# A nanobody against a cyanobacterial single-stranded DNA-binding protein

A surface that mixes charged, polar and hydrophobic side chains poses a chemical problem: a binder must cover the greasy parts while replacing the hydrogen bonds that buried polar groups made with water. Here that surface belonged to a single-stranded DNA-binding protein from the Cyanobacteriota/Melainabacteria group. All structures and outcomes below were computed, and none was measured experimentally.

Target: MSSNNQIVLIGRIGNEVNETLRYVNGTAVSEVSLAVNRPGRNRDGERITDWVRCEFWDRQAEVLSQYAQKGGLISVAGALRIDSWEKDGQRRQKVFVRAHHFEFLGARQRHEEAAPAEAAA

Starting nanobody: QVQLQESGGGSVQPGGSLTLSCAASGYDFNSPLLGWFRQAPGKENEGVAAIAKGGIFKTYADSVKGRFTISRDNAKDTVYLRMNSLKPEDTAIYYCASPKKVNDFSPDAAYWGQGTQVTVSS

Numbering runs sequentially along each chain, without an antibody scheme, and residues belong to the nanobody unless assigned to the target. Each variant was made from, and compared with, the best design so far, called the template.

## CDR2 and its neighbouring loops

The first variant was Asn30Tyr/Gly54Ile/Asn103Phe. In CDR2, the Gly54 backbone had hydrogen-bonded to target Glu62, while both asparagines only grazed the target. Predicted binding was weaker. No reliable pose emerged, so blame could not be assigned among these bulkier residues.

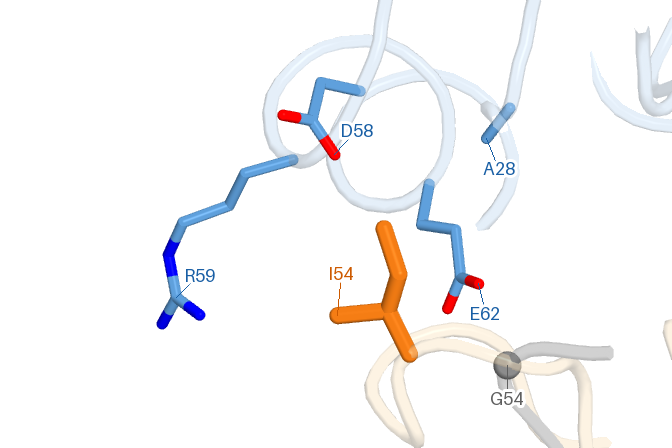
Gly54Ile near target Asp58, Arg59 and Glu62, with the old side chain gray, the new one orange and target residues blue. These views use one predicted model apiece and draw its polar contacts as dashes; a bond that most other predictions lack is treated as absent in the text.

Phe29Tyr/Gly54Ala/Gly55Leu replaced a CDR1 residue without steady contact and both glycines beside target Glu62. The predicted effect was negative. The complex was again uncertain, possibly because losing both glycines constrained the loop.

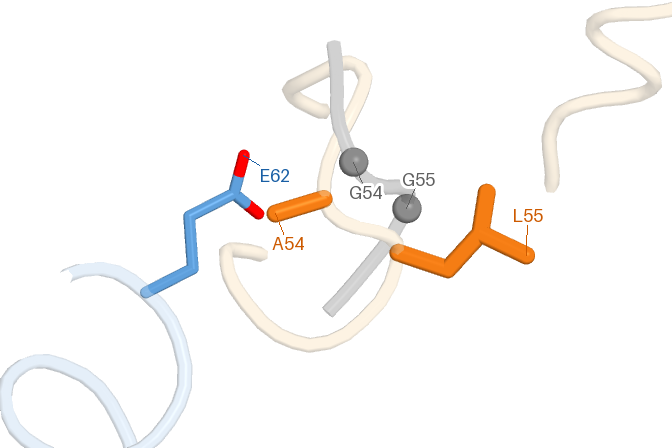
Gly54Ala/Gly55Leu near target Glu62, laid onto the template's pose.

In Ala52His/Ile56Arg/Val102Phe, Ala52 had been marginal, but Ile56 had packed against target Arg59, Glu62 and Val63, and Val102 against target Leu21 and Tyr23. This variant was expected to be a weaker binder. It lacked a dependable pose; repulsion between Arg56 and target Arg59 was one possible cause.

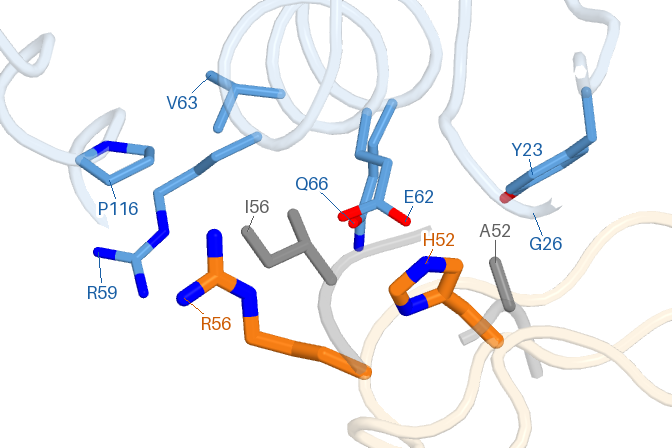
Ile56Arg/Ala52His with target Tyr23, Arg59, Glu62 and Val63.

Leu33Pro/Lys53Arg/Gly54Phe/Phe57Tyr changed the noncontacting Leu33, the peripheral Lys53, Gly54 again, and Phe57, which had lain against target Asn18, Leu21, Glu62, Ser65 and Gln66. Predicted binding was stronger, making this the template. Pro33 took over from Pro32 against target Tyr23, and Ala52 settled against target Glu62. Arg53 formed a salt bridge with target Asp58 and a backbone hydrogen bond to target Glu62. Phe54 kept its backbone bond and covered target Asp58, Arg59 and Glu62, while Tyr57 retained the old packing but lost its backbone bond to that glutamate. Charge pairing and added burial probably helped, although no mutation was isolated.

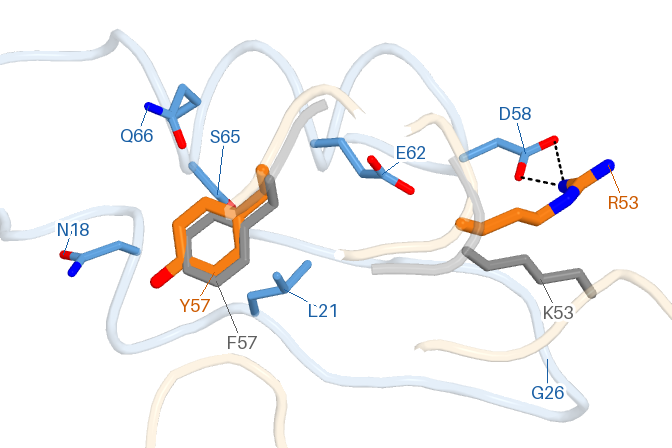
Phe57Tyr/Lys53Arg with target Asn18, Leu21, Asp58, Glu62 and Gln66.

Ala52Asn/Lys58Ser/Asn103Arg altered Ala52, the Lys58 whose backbone bonded to target Gln66, and Asn103, now hydrogen-bonded to the backbone of target Asn18. The predicted effect was strongly negative. No pose was credible, perhaps because position 52 was crowded or arginine could not reproduce asparagine's short-range bond.

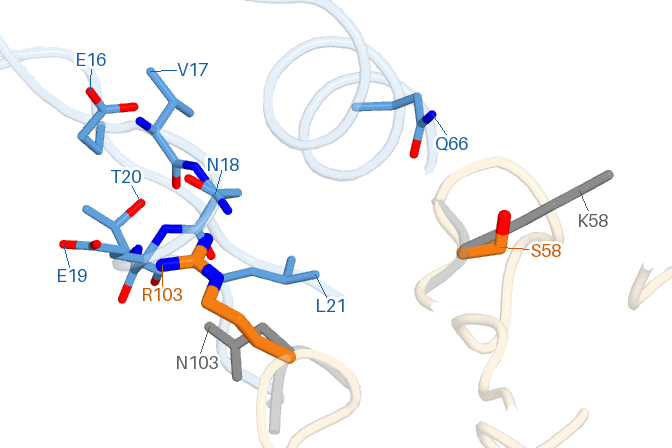
Asn103Arg/Lys58Ser near target Asn18, Glu19 and Gln66, laid onto the template's pose.

## The aromatic contacts and CDR3

Asn30Ser/Phe54His/Tyr57Val/Asn103Leu changed both CDR2 aromatics on the target helix, along with Asn103 and Asn30, which brushed target Gly26. A weaker binder was expected. His54 preserved the packing and hydrogen-bonded to target Asp58, Arg53 bonded to target Thr27, and Leu103 traded its hydrogen bond for packing on target Asn18 and Leu21. Val57, however, reached only target Glu62, and Lys58 lost its bond to target Gln66. These losses apparently outweighed the gains.

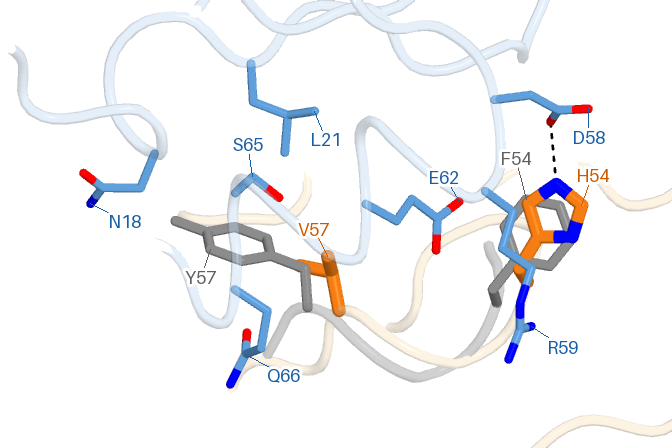
Tyr57Val/Phe54His with target Asn18, Leu21, Asp58, Glu62 and Gln66.

Tyr57Trp alone enlarged the ring spanning target Asn18, Leu21 and the helix. Predicted binding was weaker. Tryptophan made a backbone bond to target Glu62 and kept most of the packing, but lost target Asn18, suggesting that ring shape mattered more than area.

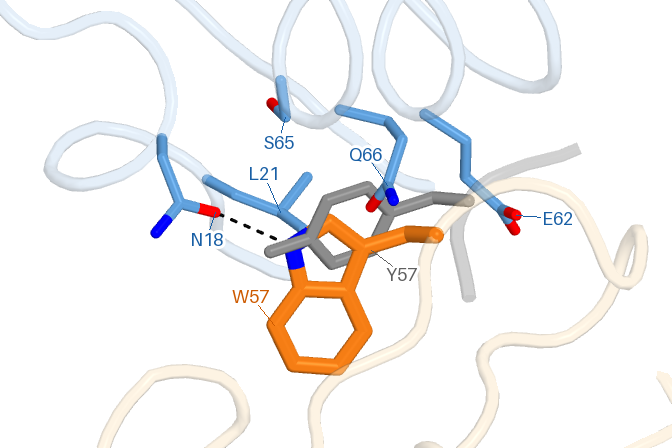
Tyr57Trp with target Asn18, Leu21, Glu62, Ser65 and Gln66.

Val102Ile added a carbon to a CDR3 side chain then resting on target Tyr23. The predicted effect was positive, and the mutation was carried forward. Isoleucine packed against target Leu21 instead, its longer reach probably suiting this hydrophobic patch.

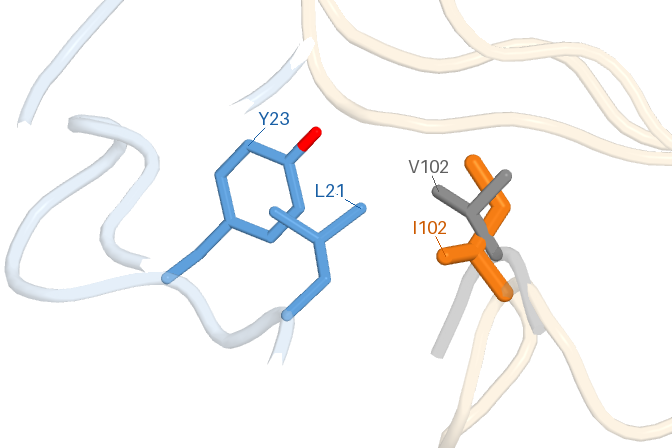
Val102Ile with target Leu21 and Tyr23.

## Around target Tyr23 and Glu62

Pro33Ala/Arg53Phe/Phe54Asp replaced the proline on target Tyr23, the arginine now bonded to the backbone of target Gly26, and the ring over target Asp58, Arg59 and Glu62. The variant was expected to be a much weaker binder. Its placement was unresolved, plausibly because it removed a positive charge and added a negative one near acidic target residues.

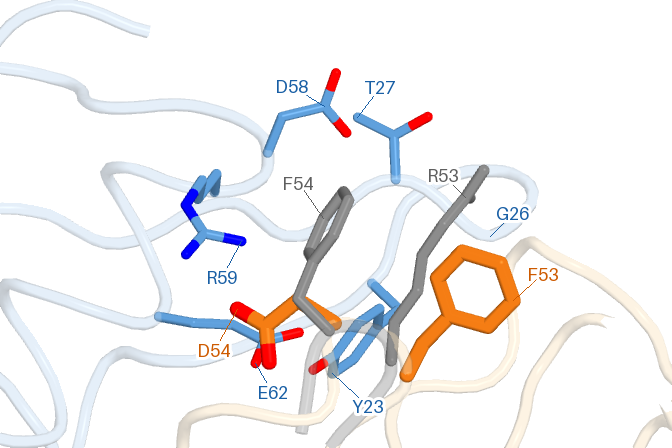
Phe54Asp/Arg53Phe near target Gly26, Asp58, Arg59 and Glu62, laid onto the template's pose.

Arg53Phe/Gly55Arg/Tyr57Phe changed Arg53 again, the glycine grazing target Glu62, and the broadly packed tyrosine. Predicted binding was far weaker, and no convincing complex formed. Since Phe57 had packed well in the starting design, suspicion fell mainly on the other mutations.

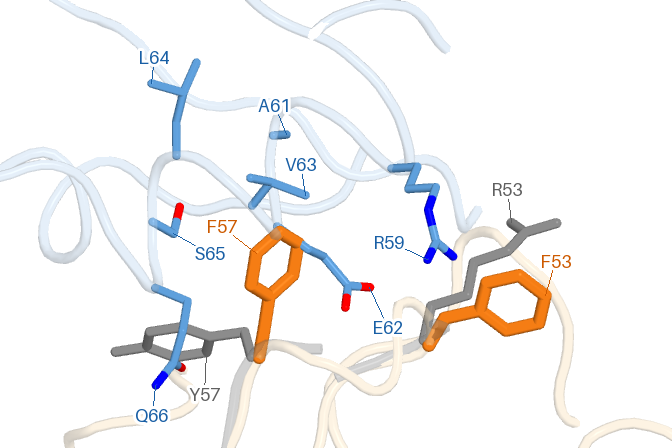
Tyr57Phe/Arg53Phe near target Glu62, Ser65 and Gln66, laid onto the template's pose.

Phe29Leu/Pro33Leu/Phe54Leu/Tyr57Glu removed the rings at 33, 54 and 57, together with Phe29, which in this template lay against target Asn25 and Gly26. The predicted effect was strongly negative. The pose was indeterminate; lost ring packing and a new carboxylate near target Glu62 could both have contributed.

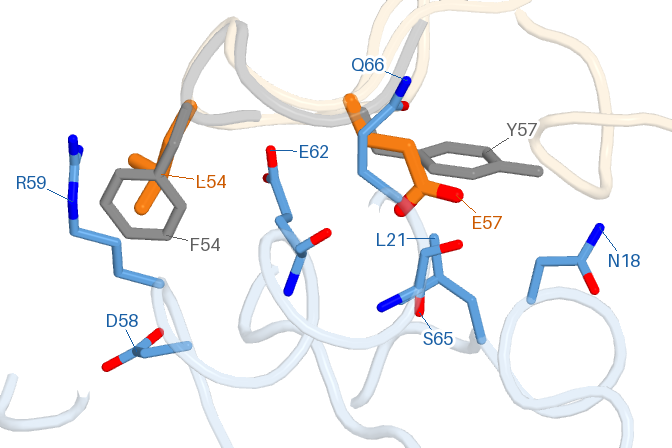
Tyr57Glu/Phe54Leu near target Leu21, Asp58, Arg59 and Glu62, laid onto the template's pose.

Of the residues changed in Pro32Tyr/Ala52Gly/Lys101Asn, only Ala52 had made steady contact, against target Glu62. This variant was expected to be a much stronger binder and became the template. Tyr32 and Asn101 made no lasting contact and Gly52 only skimmed target Tyr23 and Glu62, but Ile102 now reached target Tyr23 as well. The loops may have seated better, though the contacts did not explain so large a gain.

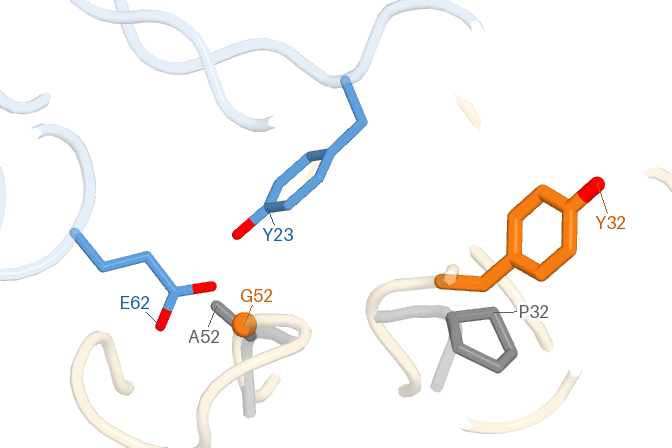
Ala52Gly/Pro32Tyr with target Tyr23 and Glu62.

Arg53Lys/Phe54Asp/Tyr57Val/Asn101Gly altered both helix-binding aromatics, the noncontacting Asn101, and Arg53, which now engaged target Tyr23, Gly26, Asp58 and Glu62. Predicted binding was much weaker. No trustworthy pose remained; keeping a positive charge at 53 was apparently insufficient with both rings gone.

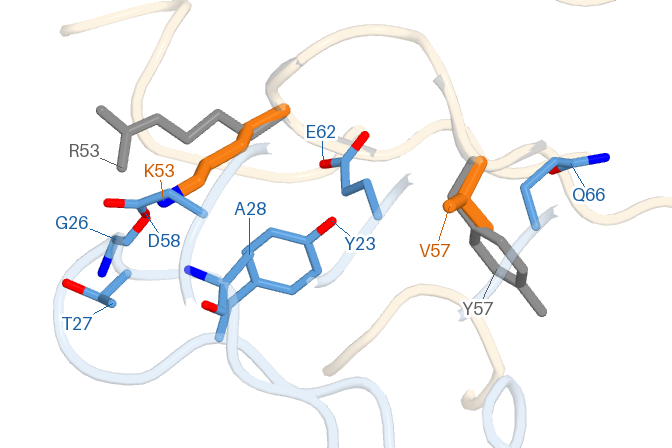
Arg53Lys/Tyr57Val near target Tyr23, Gly26, Asp58 and Glu62, laid onto the template's pose.

## Position 58 and its surroundings

Asp28Thr/Lys58Thr/Lys100Arg changed two residues without steady contact and Lys58, whose backbone bonded to target Gln66. The predicted effect was roughly neutral, so the template stayed. Thr58 kept the bond, as suited a main-chain interaction, and the others remained uninvolved.

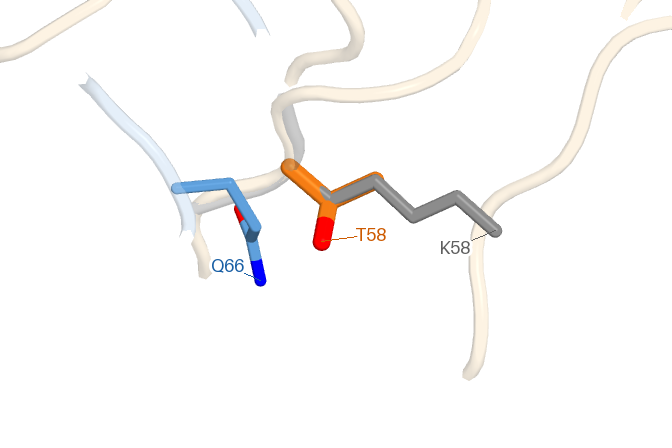
Lys58Thr with target Gln66.

Pro33Ile/Phe54Ser/Ile56Glu/Lys58Asn replaced Lys58, the proline on target Tyr23, and the hydrophobic pair covering target Arg59 and Glu62. A far weaker binder was expected. The nanobody could not be placed reliably, probably because serine and glutamate stripped nonpolar cover from the helix.

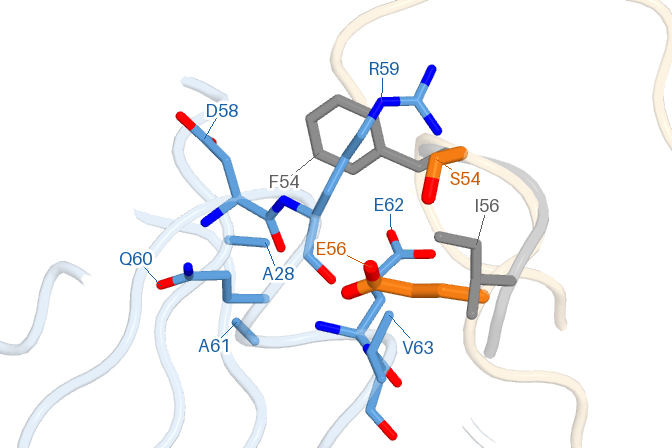
Ile56Glu/Phe54Ser near target Asp58, Arg59, Glu62 and Val63, laid onto the template's pose.

Lys58Thr/Ser106Thr/Pro107Gly combined the change beside target Gln66 with mutations at noncontacting CDR3 positions. Predicted binding was essentially unchanged, and the template was retained. The backbone bond survived again, while Thr106 and Gly107 made no steady contact.

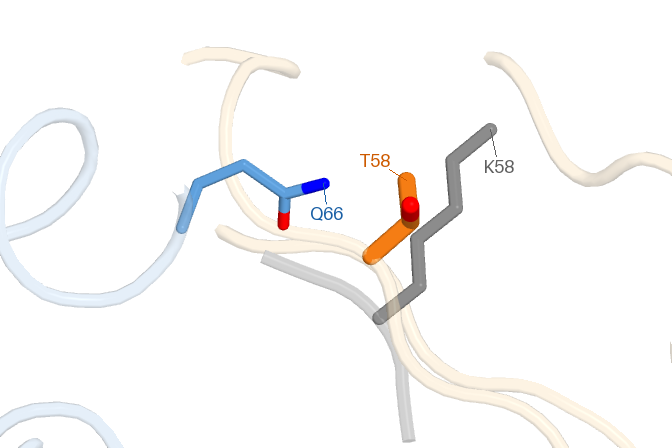
Lys58Thr beside target Gln66.

## What the target favored

The best design carried Pro32Tyr/Leu33Pro/Ala52Gly/Lys53Arg/Gly54Phe/Phe57Tyr/Lys101Asn/Val102Ile. Its interface was modelled with confidence, and its predicted binding was far stronger than at the start.

Final nanobody: QVQLQESGGGSVQPGGSLTLSCAASGYDFNSYPLGWFRQAPGKENEGVAAIGRFGIYKTYADSVKGRFTISRDNAKDTVYLRMNSLKPEDTAIYYCASPKNINDFSPDAAYWGQGTQVTVSS

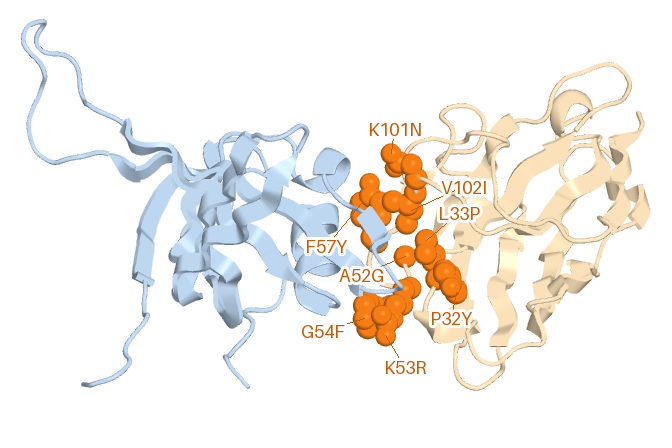
The whole final complex, with the target pale blue, the nanobody pale orange and side chains that differ from the start as orange spheres.

The predictions favored a CDR2 whose backbone bonded to target Glu62 and Gln66. Its preferred side chains were arginine at 53 to pair with target Asp58, phenylalanine at 54 and isoleucine at 56 to cover the helix, and tyrosine at 57 to reach target Asn18 and Leu21. Around this core, Pro33 and Ile102 packed on the target's Tyr23 and Leu21 patch, and Asn103 bonded to the backbone of target Asn18. Position 58 accepted lysine or threonine.

The predictions argued against tryptophan at 57. Less certainly, because these mutations came in groups, they disfavored valine there, acidic residues at 54, 56 or 57, and larger side chains at 52 or 55, where the best design had glycine.